# Tuning a nanobody against a bacterial thioesterase domain-containing protein

The target is a bacterial thioesterase domain-containing protein: MFARDRFAALAGVEIVEAGKGYCTARLVIEERHLNAANVIQGGAIFTLADLAFAVASNSHGQLALAINANISFLRGESTGTLYAVATEVAEPKRIGAYDVLVTAEGGEIVARFTGVVYRKKTRIDAGDTPPAAS

The starting nanobody, numbered sequentially along its chain, is: EVQLQESGGGLVQAGGSLRLSCAASGRTLQIYTVGWFRQAPGKEREFVAEIKWGRNSTYYADSVKGRFTISRDNAKNTVYLQMNSLKPEDTAVYYCAALLVHKKEYDYWGQGTQVTVSS

Predicted structure:
């Protein structure tokens, strides 16, 4: 399903593991991700966190649309792999809340992301193309 | 680096209960699967229980199912092992260990806490 996120694919974001209310995604830092100061662009980090958030928030069979996303960038990185670790904060009815921690290989926190979704009554079936949750 | 410190071990009579604590510092346990392992004298370290990151799924060794319960308190950055109906066979040093979400092996270990169950 989320393999069809064309922007995340362009950025090189890959889903590592996912289930109901959680997702791990990764991004291998390449030269194309670096800003003029030779550290990863905040937009690439956001795209990584946003995909993990979208996967976790849409994992309950209902379409979930992002209504808020916030990120704090805590550490610059120039090489290696970043992991986004999304977990559900509250069991959803209409409003779902998710935390995403972006880490370097050894668990150092690179960014903190929070996101909130609105859940529609529309179901997500295997054949459907959902709107982006971010 | 995540650092782990066990506490709550001690001497208890068979049939009794203990609660072990694994307090973490340096990193939030939210991004780790946390496991309890034990090692009796002259034996290999063996798996006891684990609680997965994310949805808090738990898994237990057959020898402790129904008697031990693992739980997580993210606000205190602590994982607990509630041990009920203890048997002399449960006597061991108990270690907590952490597995970072994208890794395959438990890389971080506490120093251990002794549990002794007398008959």

All structures and binding effects described here come from computation rather than experiment.

## G54E and R55K

What happens when the nanobody's CDR2 takes G54E and R55K together? Predicted binding is sharply reduced. In the starting design, G54 grazes target Y22 and T87, while R55 rests against Y22. The mutant cannot be placed reliably, so its contacts offer no explanation.

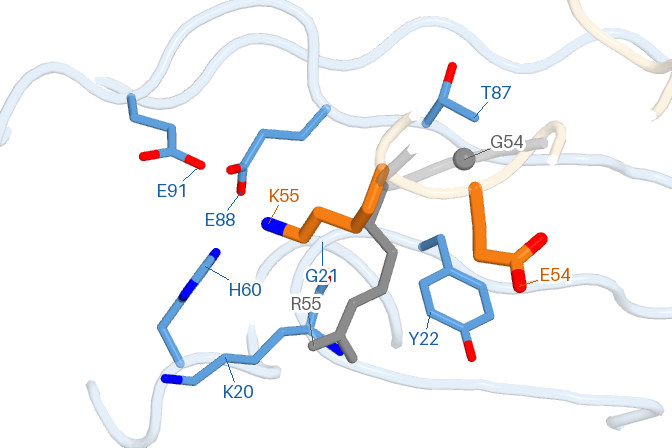
G54E and R55K near target K20, Y22 and T87, with old side chains gray, new ones orange and target residues blue. Throughout, dashed lines are the polar contacts of just the one model drawn; a bond that most other predictions lack is treated as absent in the text.

## W53N

How does CDR2 respond to W53N? Predicted affinity falls steeply. The tryptophan lies across target strand residues Y22, T24, V85 and T87, and with asparagine no dependable complex emerges. This short polar side chain may be unable to replace those contacts.

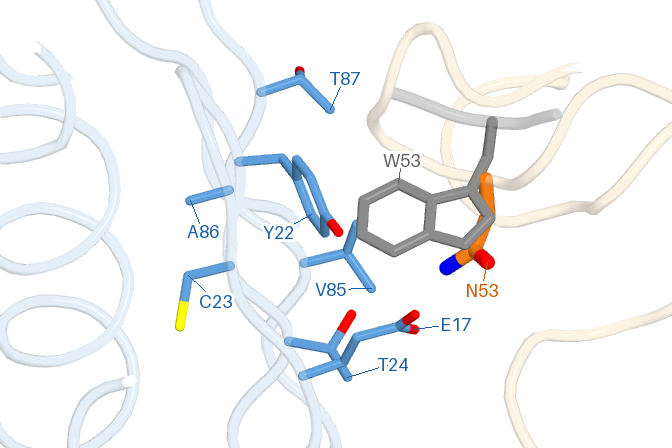
W53N beside target Y22, T24, V85 and T87.

## R55Q and Y108D

What about R55Q in CDR2 with Y108D in CDR3? Predicted binding is essentially unchanged. Q55 keeps arginine's contact with target Y22 and adds a hydrogen bond to the target K20 backbone, while D108 gives up tyrosine's faint touch on target G106. The starting design remains the current lead.

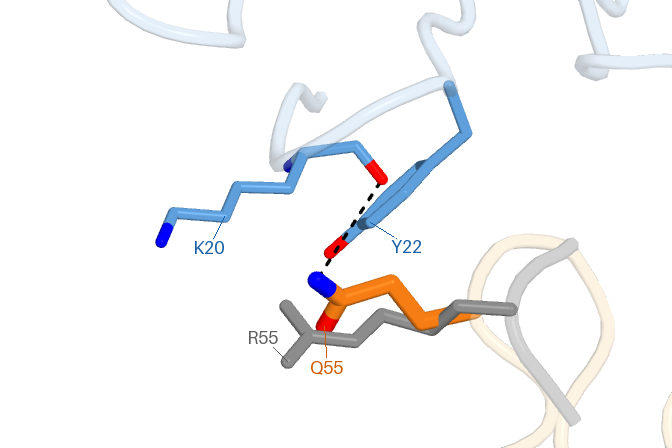
R55Q with target K20 and Y22.

## T28V and Q30Y

Do T28V and Q30Y suit CDR1? The pair is expected to hurt badly. T28 only skims target L101, but Q30 hydrogen-bonds to target T87. Losing that bond could matter, although the mutant's placement is too uncertain to tell.

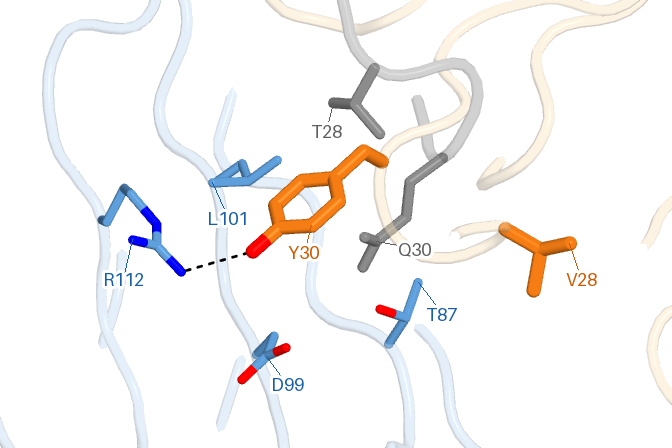
T28V and Q30Y near target T87, D99 and L101.

## H102W

What does a larger ring, H102W, do in CDR3? Predicted affinity rises, and this mutant becomes the current lead. Like histidine, tryptophan sits against target Y83 and E105 and hydrogen-bonds to the E105 backbone; its broader face may cover this patch more fully.

Other loops adjust too. Binder R27 and Q30 gain hydrogen bonds to the backbones of target G106 and V85, respectively, while binder W53 loses its hold on target Y22 and V85.

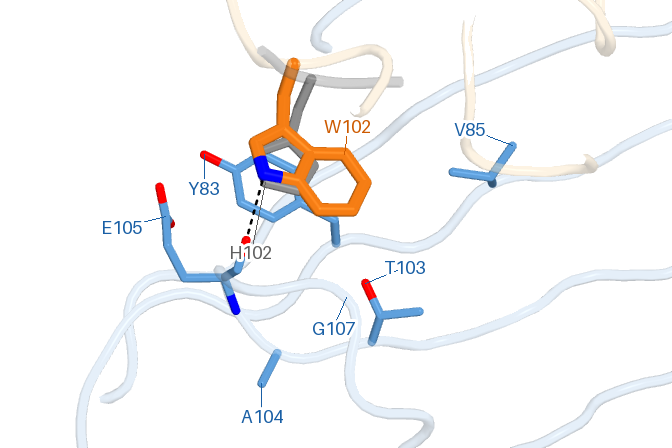
H102W beside target Y83, V85 and E105.

## Q30L and V101I

How do Q30L in CDR1 and V101I in CDR3 fare? The mutant is predicted to bind far worse. Q30 hydrogen-bonds to target T87 and the backbones of V85 and D99, which a leucine side chain cannot do; L30 merely brushes V85. I101 meets target V85 more firmly than valine does, but that apparently fails to compensate.

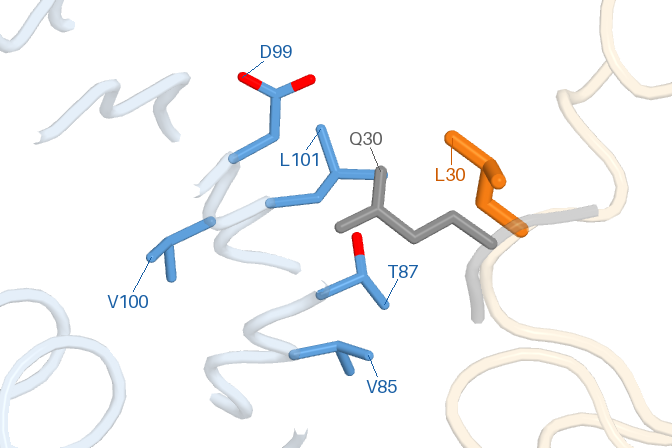
Q30L near target V85, T87 and D99.

## G54S and L100I

What follows from G54S in CDR2 and L100I in CDR3? Predicted affinity drops a long way. Serine makes fuller contact with target Y22 than glycine does. However, L100 nestles against target G106 and G107, whereas isoleucine, which branches nearer the backbone, only grazes target E105 and G106. Either substitution could be responsible.

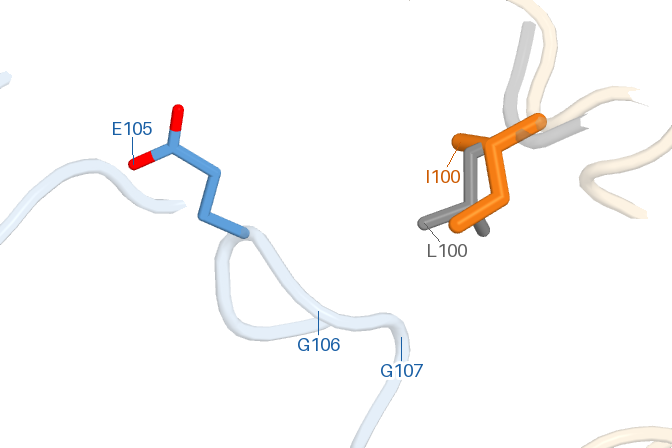
L100I beside target E105, G106 and G107.

## T28Q and W53Q

What if T28Q and W53Q bring glutamine into CDR1 and CDR2? Predicted binding is improved, and both substitutions join the current lead. Q28 settles against target L101, which threonine hardly reaches. W53 has no stable contact by this stage, while Q53 meets target Y22 and hydrogen-bonds to target T24.

The gain comes even though binder R55 loses its contacts with target E17 and Y22. Glutamine's extra length may explain the contrast with W53N, but the surrounding sequence differs and neither substitution is tested alone.

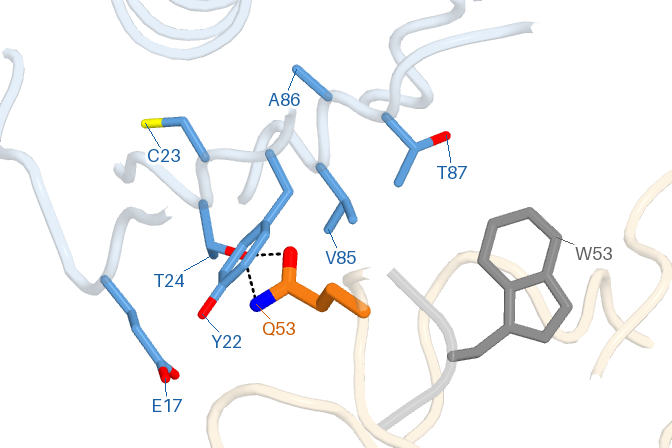
W53Q among target Y22, T24, V85 and T87.

## I31A and G54M

Where do I31A in CDR1 and G54M in CDR2 take the design? Predicted binding is greatly reduced. I31 spans target V85, L101, T103 and G107, while G54 lightly touches target Y22. No trustworthy arrangement is found for the mutant; alanine plausibly leaves a hydrophobic gap, and methionine may crowd CDR2.

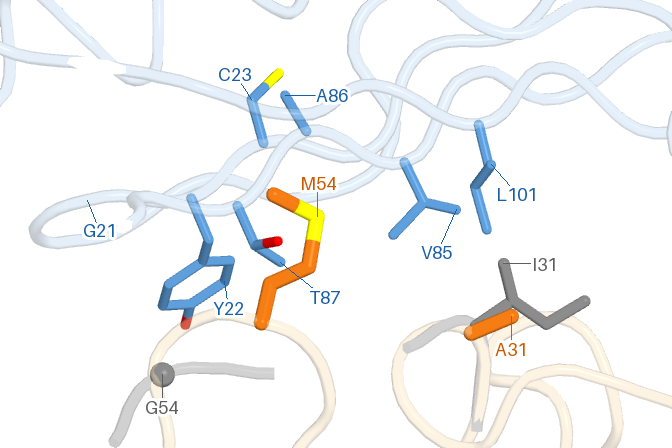
I31A and G54M, laid onto the earlier design's pose, near target Y22, V85 and L101.

## R27Y

Does R27Y in CDR1 make a difference? Predicted affinity stays about level, and the current lead keeps arginine. Both residues lie against target G107, but tyrosine lacks the hydrogen bond to its backbone, suggesting that this bond is dispensable here.

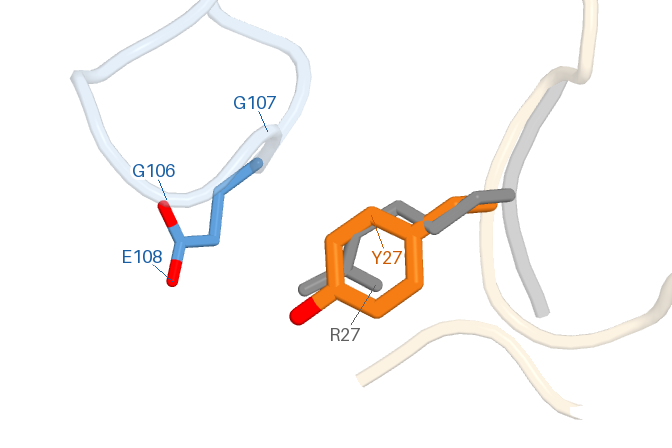
R27Y beside target G106, G107 and E108.

## Q53L and S57R

How does CDR2 take Q53L with S57R? This mutant is predicted to bind better and becomes the current lead. L53 gives up the hydrogen bond to target T24 but lays its nonpolar side chain against target Y22 and T87. Where serine scarcely reaches target Y22, R57 both leans on and hydrogen-bonds to it, and forms a salt bridge with target E17. A long, positive side chain seems well matched to this acidic and aromatic patch, though the credit belongs to the pair.

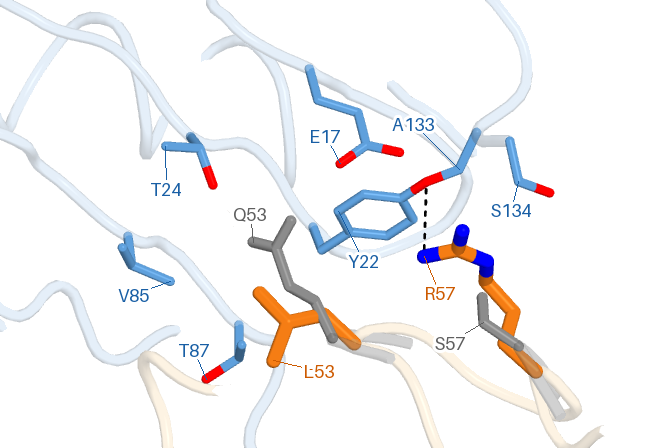
Q53L and S57R with target E17, Y22, T24 and T87.

## G54N and V101S

What comes of the polar pair G54N in CDR2 and V101S in CDR3? Predicted affinity falls sharply. Asparagine presses closer to target Y22 than glycine, and serine turns valine's hydrophobic contact with target V85 into a glancing one. Binder L53 also leaves target T87, and binder R55 loses a salt bridge to target E91, so the disturbance appears to spread.

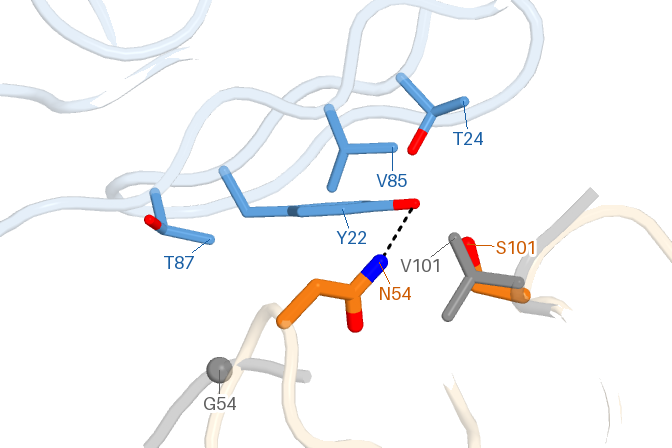
G54N and V101S near target Y22, T24 and V85, with the old binder laid onto the new pose.

## L53I and G54F

Do the CDR2 neighbors L53I and G54F help or hurt? They are expected to hurt considerably. Unlike glycine, F54 covers target Y22, V85 and T87, but I53 only skims V85 and T87, losing leucine's firmer contacts. Phenylalanine may be displacing its neighbor, or isoleucine may simply fit less well.

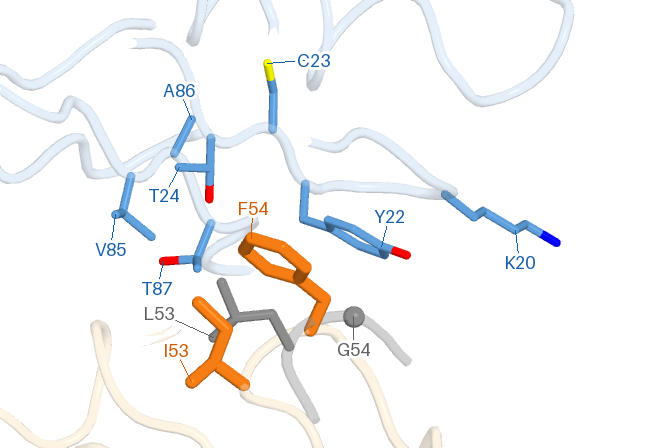
L53I and G54F beside target Y22, V85 and T87.

## G54K

What does G54K do alone in CDR2? Predicted binding is strongly reduced. Lysine rests on target Y22, which glycine only brushes, and binder R57 loses its interactions with target E17 and Y22. The new contact seems to come at the expense of more valuable ones.

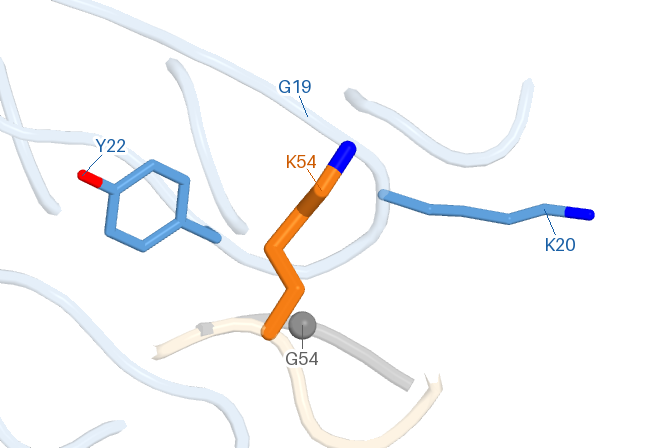
G54K near target G19, K20 and Y22.

## R57K and W102Y

How do the conservative substitutions R57K in CDR2 and W102Y in CDR3 compare with the current lead? The mutant is predicted to bind much worse. R57 engages target E17 and Y22, and W102 covers target Y83, V85 and E105. The replacements keep charge and aromatic character but yield no reliable complex, so arginine's forked head, tryptophan's larger ring or both may matter.

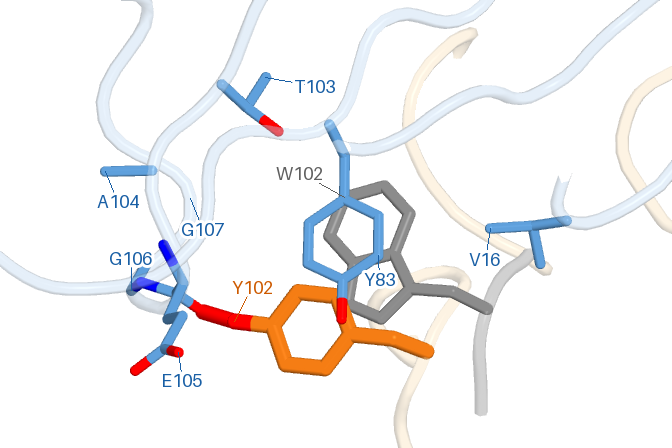
W102Y near target Y83, T103 and E105.

## Q30F

What is the effect of Q30F in CDR1? Predicted affinity falls substantially. Phenylalanine lies against target V85, T87 and L101 but forfeits glutamine's hydrogen bonds, and binder R27 loses its salt bridge to target E108. Together with the tyrosine and leucine mutants, this suggests that the site favors an amide able to both donate and accept hydrogen bonds.

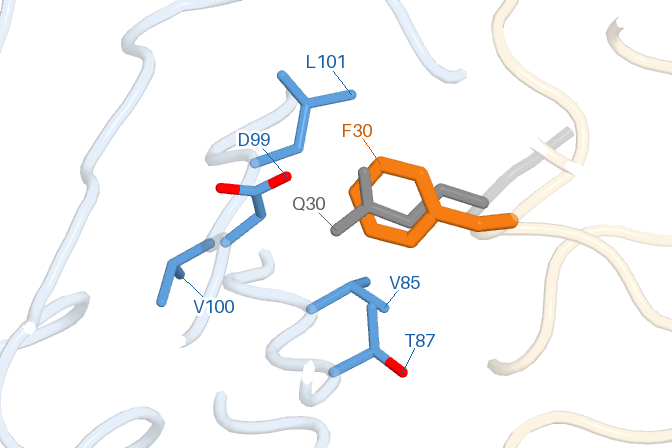
Q30F among target V85, T87, D99 and L101.

## G54P

What if G54P stiffens CDR2? Predicted binding is heavily reduced. Proline contacts target Y22 more fully, but binder R57 loses its salt bridge to target E17 and its hydrogen bond to Y22. Every mutant replacing G54 fares poorly, which suggests that glycine's small size or backbone freedom lets its neighbors settle.

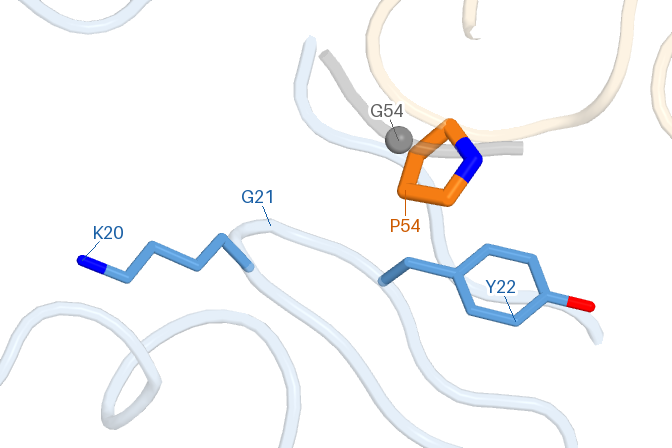
G54P beside target K20, G21 and Y22.

## L100G

What happens when L100G removes a CDR3 side chain? The mutant is predicted to bind far worse. Leucine sits against target G106, and without it the nanobody has no convincing placement. The target's glycines expose their backbone, which leucine's shape probably covers well.

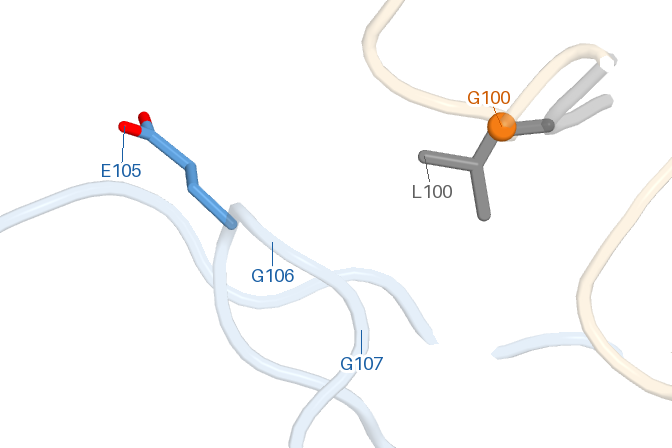
L100G near target E105, G106 and G107.

## The resulting design and the target's preferences

The best design carries T28Q, W53L, S57R and H102W. Its interface is modelled with confidence, and it is predicted to bind far better than the starting nanobody.

Its sequence is: EVQLQESGGGLVQAGGSLRLSCAASGRQLQIYTVGWFRQAPGKEREFVAEIKLGRNRTYYADSVKGRFTISRDNAKNTVYLQMNSLKPEDTAVYYCAALLVWKKEYDYWGQGTQVTVSS

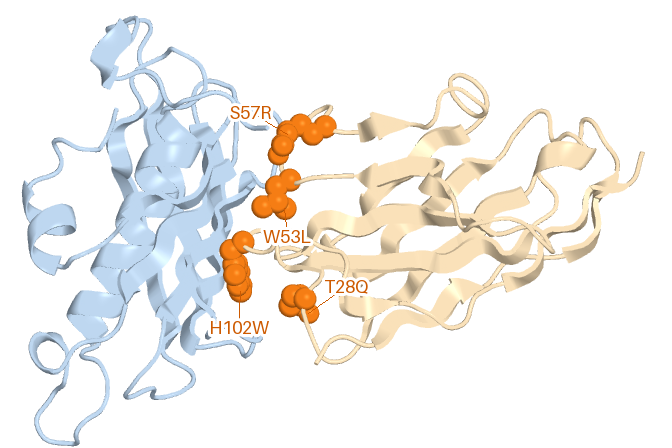
The final complex, with the target pale blue, the binder pale orange and side chains that differ from the start as orange spheres.

The predictions favor nonpolar cover over the target's strands and adjoining loop. Binder I31 and V101 meet target V85, binder L53 lies on target Y22 and T87, and binder L100 covers target G106. Binder position 102 favors tryptophan's large ring against target Y83 and E105.

Polar side chains are favored where they have specific partners: glutamine at binder position 30 for target T87 and the nearby strand backbone, and arginine at 57 for target E17 and Y22. Binder Q28 adds reach toward target L101, though it, L53 and R57 are supported only by paired substitutions. Binder positions 27 and 55 appear more tolerant.

The predictions argue against replacing binder G54, trading Q30's hydrogen bonds for hydrophobic bulk, or stripping the side chain from L100. Shrinking binder I31 or V101 also looks risky, on the evidence of paired substitutions.